# Mutations in a nanobody against a TipAS domain

The target was the TipAS antibiotic-recognition domain-containing protein from Actinomycetes.

Target sequence: MDVMLQGFNDAYEAEVVERWGRAAFEASNQWWHGKSVHQQLDWKSNAEALLTRWREIQEEGHEPDSVVAQEHAAVHLDWFAAIPGTPMHDGDEEKSAAMLLGAADQYESDPDFHLSFGGAAAARFAAAALRSHVQQH

Starting nanobody, numbered sequentially along the chain: QVQLVESGGGLVQPGGSLRLSCAASGFTIDDYGMYWVRQAPGKGPEWLSHMTAGGGLTKYTDSVKGRFTISRDNAKNTLYLQMNSLKPDDTAVYYCVALSLDDGIRLYWGQGTQVTVSS

Structure prediction before any mutation:
């Protein structure tokens, strides 16, 4: 799992501020640093499980627009929404769709994400499913 | 300990309305993804509606879009499903479901409330 997906911290301030603004960084940073070390490790473990479930669904032969895949897309959306400062948390529908599509693009194109998903096929499947989720919105 | 308790089900005539409630305890409803799911006799579960953590985004399946409305009251820590224009096909047990990200990825289910739409 890429460090950028494991939570917000001081090392990523400039990137978060540029994409989402100072208030978003401050909200997510306070939230992250309010966690114990154990809670931070649990969050990272949950993120890994999120991506592993995409691989399982893909290997089981489901289509990206299937009920099984779209249920997991909803879980993925909820994962973002749990982070204060994200548009999903704030209820901004247009920015939430843009963030999901941006995540899908990164998952499809970035070799570090391919490793995190356990393979390029799983990452591309997740990207397709998230794009489908936005369209069904 | 996480608990979800649904209420507000019952017998209603076609075209009628009901409001289901889901009282949550052991967690703050605003921090969780919340769902309504129903299961009709002889059918698999149907995931009807979803409200994200923070409450900003909602989604509905096509069969209930325009008739059902998901909402929450954070002060009462309660999720609602307003059901209008009810049809016999809406007869089912209705469940409130919470997605927890606190200790693994887990779904917590209520015990369900029966809705029967019949003359």
């Amino acid at each position: 799992m890429d460090v950028m997906l494991q939570g917000f911290n001081d090392a990523y301030e400039a990137e978060v501020v540029e994409r989402w603004g100072r208030a978003a960084f401050e909200a997510s940073n306070q939230w992250w640093h309010g966690k114990s070390v154990h809670q931070q490790l649990d969050w990272k473990s949950n993120a890994e499980a999120l991506l592993t479930r995409w691989r399982e669904i893909q290997e089981e032969g489901h289509e990206p627009d299937s009920v099984v895949a779209q249920e997991h897309a909803a879980v993925h959306l909820d994962w973002f929404a749990a982070i204060p400062g994200t548009p999903m948390h704030d209820g901004d529908e247009e920015k939430s769709a843009a963030m999901l599509l941006g995540a899908a693009d990164q998952y499809e194109s970035d070799p570090d994400f391919h490793l995190s998903f356990g393979g390029a096929a799983a990452a591309r499947f997740a990207a397709a499913a998230l794009r489908s989720h936005v369209q069904q919105h | 300990q996480v608990q979800l308790v649904e209420s507000g089900g019952g017998l209603v005539q076609p075209g009628g309305s009901l409001r289901l409630s889901c009282a949550a305890s052991g967690f703050t409803i605003d921090d969780y993804g919340m769902y309504w799911v129903r299961q009709a006799p002889g059918k698999g579960p149907e995931w009807l509606s979803h409200m994200t953590a923070g409450g900003g985004l909602t989604k509905y399946t096509d069969s209930v879009k325009g008739r059902f409305t998901i909402s929450r009251d954070n002060a009462k820590n309660t999720l609602y499903l307003q059901m209008n224009s009810l049809k016999p096909d809406d007869t089912a047990v209705y469940y409130c479901v919470a997605l927890s990200l606190d200790d693994g990825i887990r779904l917590y289910w209520g015990q369900g409330t029966q809705v029967t739409v019949s003359s």

All structures and mutational effects described here were predicted by computation, not measured.

## Candidate 1: Trp35, Pro53 and Asp99

Mutating the binder's tyrosine 35 to tryptophan, alanine 53 to proline and leucine 99 to aspartate gave a poorer predicted binder. Neither this candidate nor the starting nanobody could be placed reliably on the target, so contacts offered no explanation.

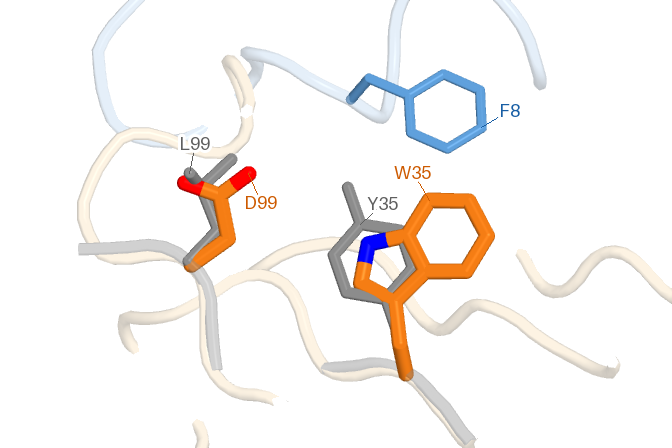
Tyrosine 35 to tryptophan and leucine 99 to aspartate near target Phe8, with the old binder overlaid on the new pose (old side chains gray, new orange, target blue). Only one of the repeated predictions is pictured each time, with dashes for its possible hydrogen bonds; the text counts only contacts that most of the models share.

## Candidate 2: Glu101

Changing leucine 101 to glutamate was computed to be unfavorable. With this added charge in CDR3, the binding geometry remained uncertain.

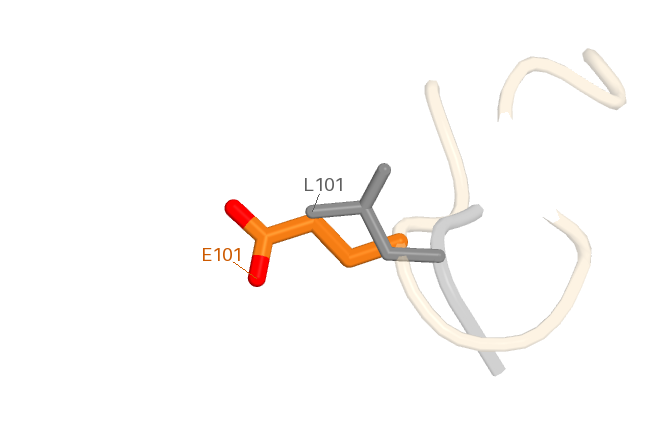
Leucine 101 to glutamate, overlaid in the new pose, with no target residue near enough to draw.

## Candidate 3: Tyr50, Ala52 and Asp53

On mutating histidine 50 to tyrosine, threonine 52 to alanine and alanine 53 to aspartate, the modelled interface deteriorated. These CDR2 changes yielded no dependable contacts to interpret.

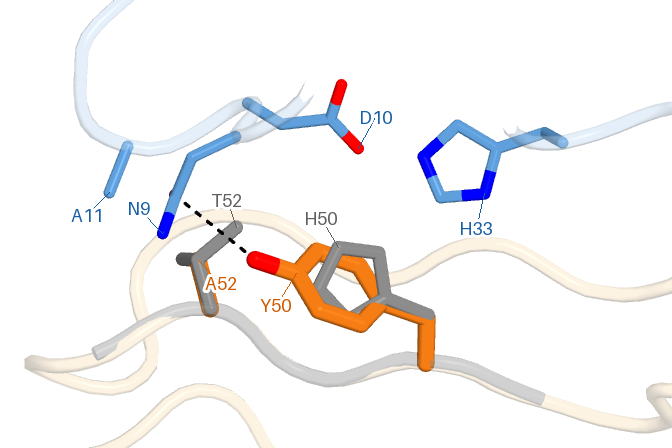
Histidine 50 to tyrosine and threonine 52 to alanine, overlaid in the new pose near target Asn9, Asp10, Ala11 and His33.

## Candidate 4: Trp35

With tyrosine 35 to tryptophan alone, the nanobody was predicted to bind more weakly. The larger CDR1 ring left its placement unresolved, and the starting sequence remained the working design.

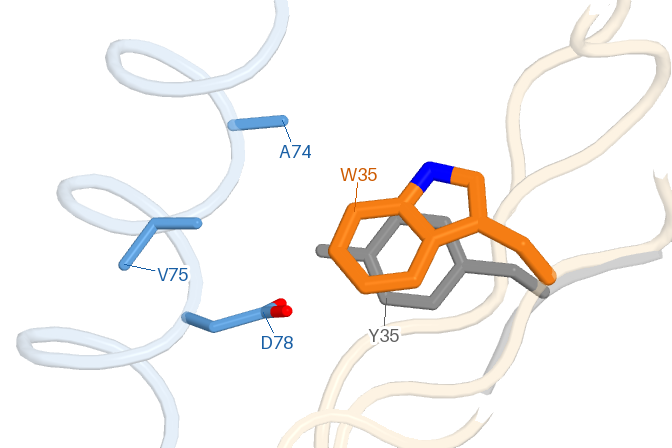
Tyrosine 35 to tryptophan beside target Ala74, Val75 and Asp78.

## Candidate 5: His53

Changing alanine 53 to histidine produced a far better predicted binder, which became the working design. A well-defined complex emerged, in which this CDR2 residue made a backbone hydrogen bond to target Asp78 and rested against target Ala81 and Ala82. Those small helical residues plausibly left room for a ring to lie close.

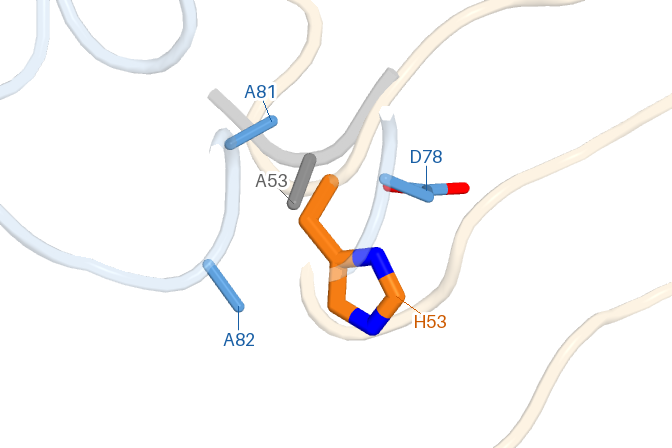
Alanine 53 to histidine with target Asp78, Ala81 and Ala82.

## Candidate 6: Tyr33, Met99 and Val105

Together, glycine 33 to tyrosine, leucine 99 to methionine and isoleucine 105 to valine were computed to be strongly unfavorable. In the working design, Gly33 had grazed target Asp78, Leu99 had lain against Val75 and Asp78, and Ile105 against Asn46 and Leu50. The defined complex vanished, perhaps through crowding in CDR1 or altered CDR3 packing.

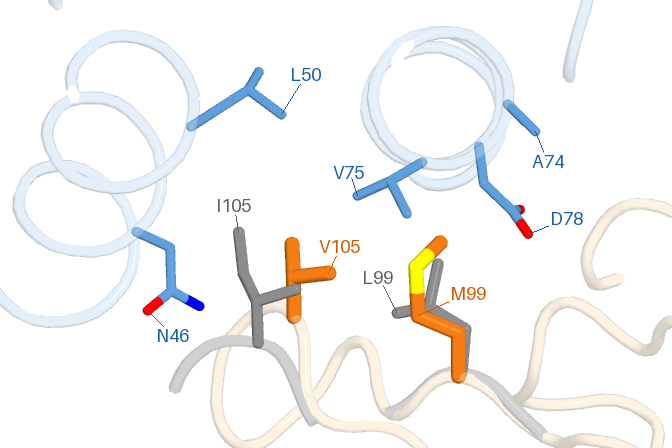
Isoleucine 105 to valine and leucine 99 to methionine, overlaid on the earlier pose near target Asn46, Leu50, Val75 and Asp78.

## Candidate 7: Phe57

The candidate carrying leucine 57 to phenylalanine was predicted to bind much more weakly. Leu57 of CDR2 had nestled among target Leu77, Met88, Gly91 and Glu93. No reliable arrangement survived, suggesting that a rigid aromatic ring fitted that surface poorly.

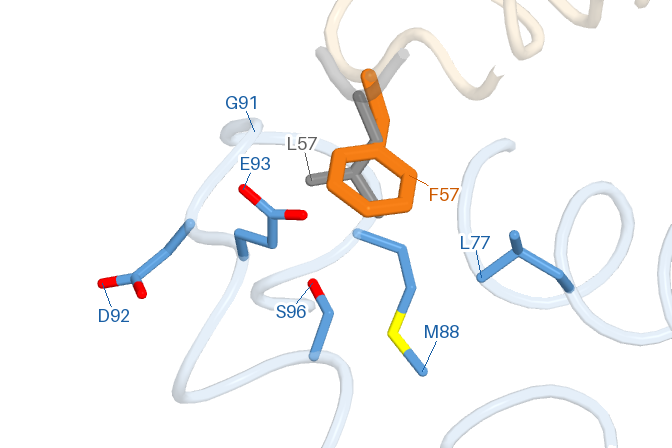
Leucine 57 to phenylalanine among target Leu77, Met88, Gly91 and Glu93.

## Candidate 8: Met57, Ala101 and Asp107

Combining leucine 57 to methionine, leucine 101 to alanine and leucine 107 to aspartate gave a far poorer predicted binder, of uncertain placement. Besides Leu57's packing, the working design had a backbone hydrogen bond from Leu101 to target Asn46 and a glancing contact from Leu107 to target Glu71. Aspartate may have repelled that glutamate, although its effect was not isolated.

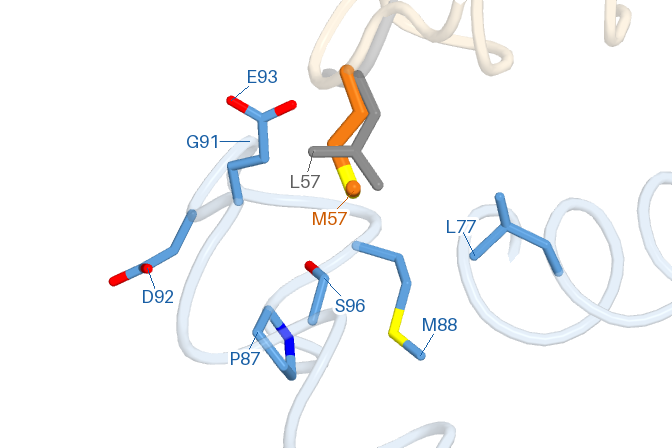
Leucine 57 to methionine, overlaid on the earlier pose near target Leu77, Met88, Gly91 and Glu93.

## Candidate 9: Lys52

With threonine 52 to lysine, the modelled interface deteriorated sharply and lost its definition. The binder's threonine had sat against target Leu77 and Ala81, a nonpolar patch where burying a charge would probably be costly.

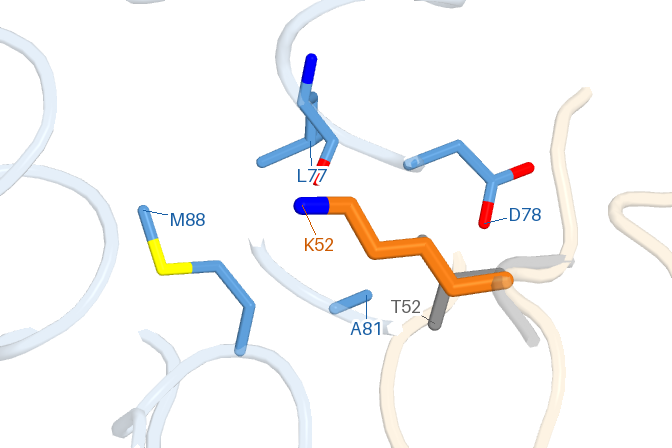
Threonine 52 to lysine, overlaid on the earlier pose near target Leu77, Asp78, Ala81 and Met88.

## Candidate 10: Lys107

Mutating leucine 107 to lysine was computed to be favorable. A marginal contact with target Glu71 became a salt bridge, the likely source of the gain. Lys107 joined His53 in the working design.

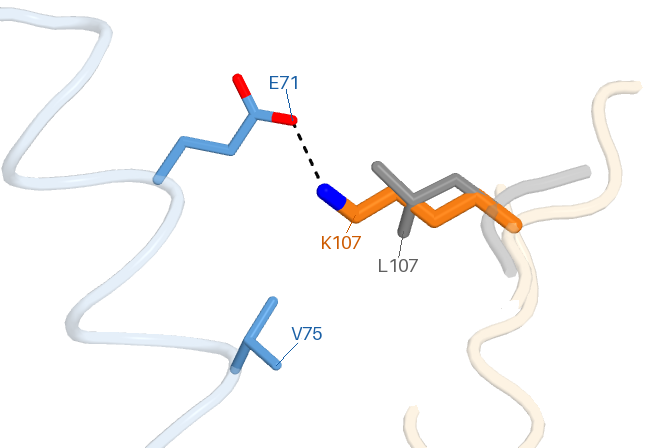
Leucine 107 to lysine with target Glu71 and Val75.

## Candidate 11: Phe101

Changing leucine 101 to phenylalanine made a much poorer predicted binder. The backbone hydrogen bond to target Asn46 persisted, and the ring gained contact with target Asp78. Shielding that carboxylate may have carried a cost, but the contacts alone did not explain so large a loss.

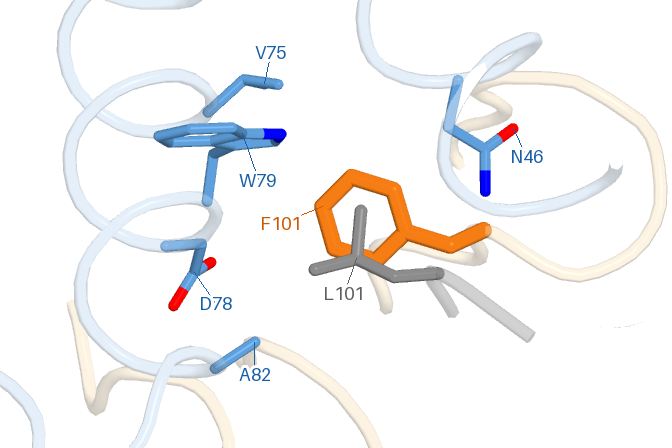
Leucine 101 to phenylalanine near target Asn46, Asp78 and Trp79.

## Candidate 12: Ala56, Val105 and Arg107

After glycine 56 to alanine, isoleucine 105 to valine and lysine 107 to arginine, the modelled interface deteriorated greatly. Ala56, like glycine, only skimmed the target around His89. The shorter Val105 loosened the packing against target Asn46 and Leu50, while Arg107, despite its positive charge, lost the bridge to target Glu71. Any of these conservative changes could have contributed.

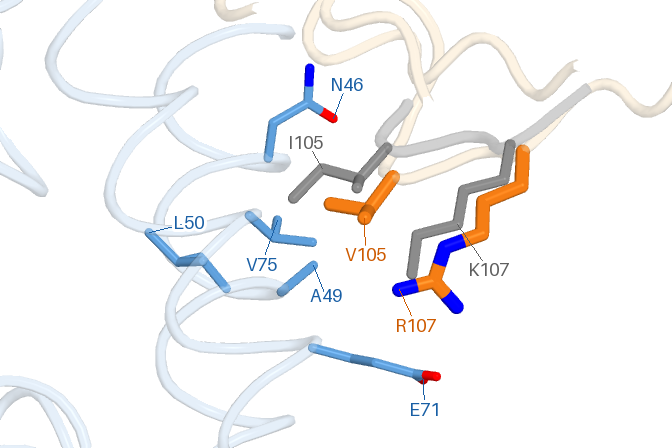
Isoleucine 105 to valine and lysine 107 to arginine with target Asn46, Leu50, Glu71 and Val75.

## Candidate 13: Asn33, Asn35 and Glu56

The combination of glycine 33 to asparagine, tyrosine 35 to asparagine and glycine 56 to glutamate was computed to be highly unfavorable, leaving no trustworthy complex. Binder Tyr35 had covered target Ala74 and hydrogen-bonded to Asp78. Asparagine probably lacked the reach to do both, though replacing either glycine may also have mattered.

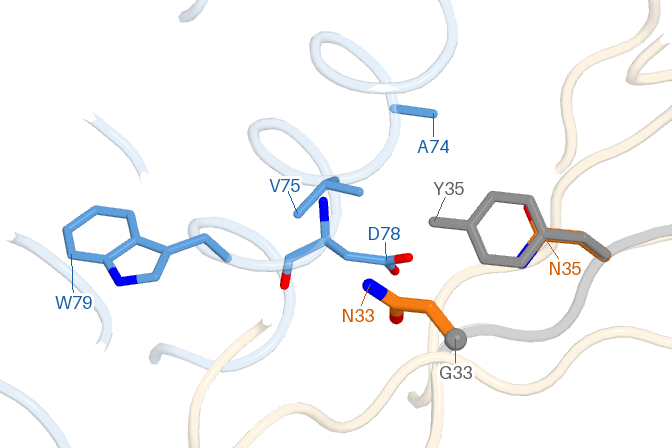
Tyrosine 35 to asparagine and glycine 33 to asparagine, overlaid on the earlier pose near target Ala74, Val75, Asp78 and Trp79.

## Candidate 14: Arg53

Histidine 53 to arginine left predicted binding essentially unchanged. Arginine kept the backbone hydrogen bond and packing, while a salt bridge replaced histidine's additional hydrogen bond to target Asp78. Elsewhere, binder Lys65 met target His137 and binder His50 lost its packing against Asp78. Gains and losses may have cancelled, and the working design kept His53.

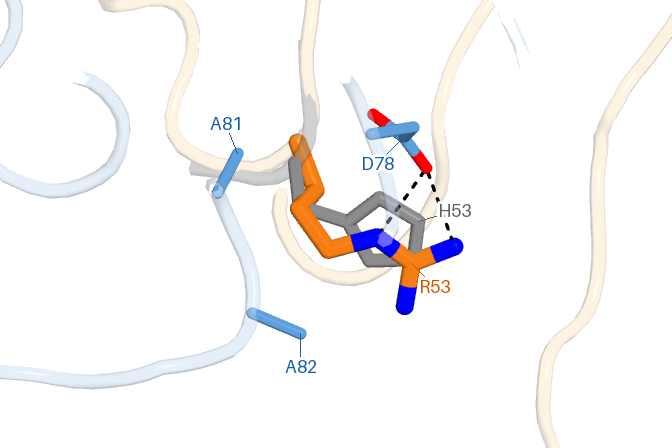
Histidine 53 to arginine beside target Asp78, Ala81 and Ala82.

## Candidate 15: Val35, Lys57 and Leu105

With tyrosine 35 to valine, leucine 57 to lysine and isoleucine 105 to leucine, the nanobody was predicted to bind far more weakly and had no settled orientation. The mutations removed a hydroxyl bonded to target Asp78, put charge where leucine had met target Leu77 and Met88, and reshaped the side chain facing target Leu50. Their effects could not be separated.

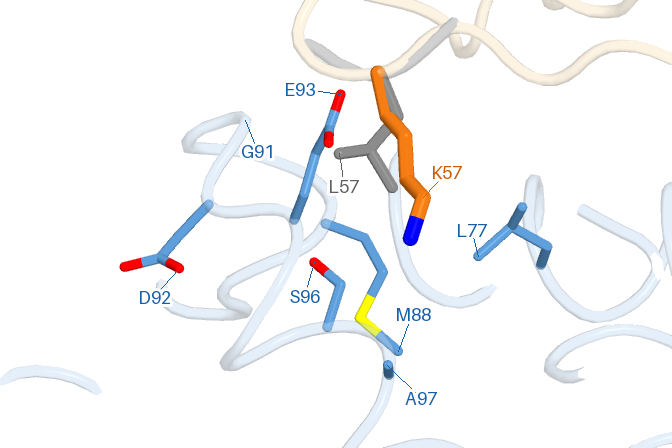
Leucine 57 to lysine, overlaid on the earlier pose near target Leu77, Met88, Gly91 and Glu93.

## Candidate 16: Pro56

Glycine 56 to proline was computed to be very unfavorable. Glycine had brushed target Met88, His89 and Gly91. Proline pressed against Asp90 and Gly91, while binder Leu57 lost contact with Met88. Proline's restricted backbone may have distorted the CDR2 turn.

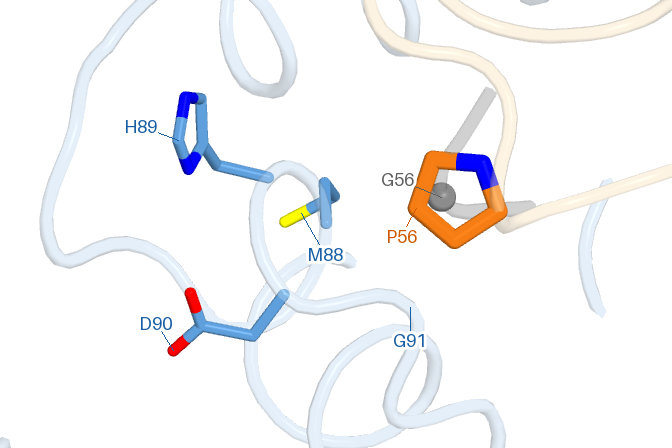
Glycine 56 to proline with target Met88, His89, Asp90 and Gly91.

## Candidate 17: Leu52, Pro53 and Arg103

On changing threonine 52 to leucine, histidine 53 to proline and aspartate 103 to arginine, the modelled interface improved, and all three entered the working design. Leu52 retained the contacts with target Leu77 and Ala81 and reached Met88. Pro53 stayed against target Asp78 and Ala81 without histidine's hydrogen bonds, and Arg103 lightly touched target Asp42, where aspartate had lacked a steady partner.

Binder Gly55 gained a hydrogen bond between its backbone and that of target His89, and binder Leu57 exchanged contact with Met88 for Asp92. Fuller nonpolar packing and a better-seated CDR2 may explain the gain, but no single mutation could be credited.

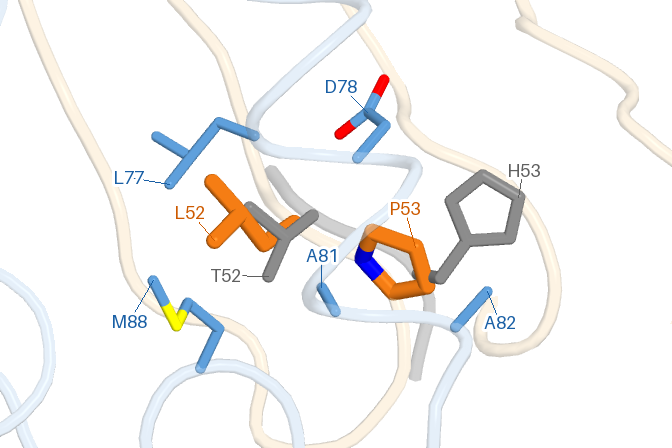
Histidine 53 to proline and threonine 52 to leucine with target Leu77, Asp78, Ala81 and Met88.

## The final design and the target's preferences

Candidate 17 was the best overall and was predicted to bind far more tightly than the starting nanobody, from which it differed by Leu52, Pro53, Arg103 and Lys107.

Final sequence: QVQLVESGGGLVQPGGSLRLSCAASGFTIDDYGMYWVRQAPGKGPEWLSHMLPGGGLTKYTDSVKGRFTISRDNAKNTLYLQMNSLKPDDTAVYYCVALSLDRGIRKYWGQGTQVTVSS

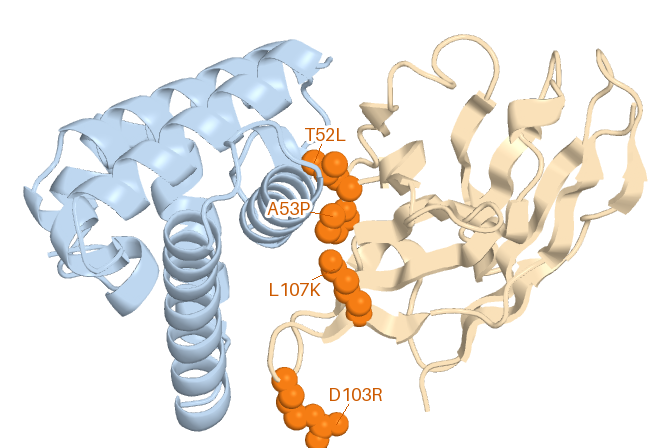
The final complex, with the target pale blue, the binder pale orange and side chains that differ from the start as orange spheres.

The predictions favored a binder centered on the target's helical stretch from Glu71 to Ala81. Binder Tyr35 and His50 hydrogen-bonded to Asp78, with Pro53 and Leu99 packed around it, and Trp47 engaged Glu71. On one flank, binder Leu52, Gly55 and Leu57 met the target between Met88 and Glu93. On the other, binder Leu101 and Gly104 made backbone hydrogen bonds to target Asn46, while Ile105 covered Asn46, Leu50 and Val75.

In the binder, the models preferred an uncharged side chain at 52, leucine at 57 and 101, and glycine at 56. At 53, histidine established the complex and arginine served about equally, whereas proline appeared in both a favorable and an unfavorable combination. Lysine was favored at 107, although its salt bridge was not among the final contacts. Tyr35, Leu99 and Ile105 seemed worth keeping, mostly on evidence from combined mutations. The predictions argued against lysine at 52, phenylalanine at 57 or 101, and proline at 56.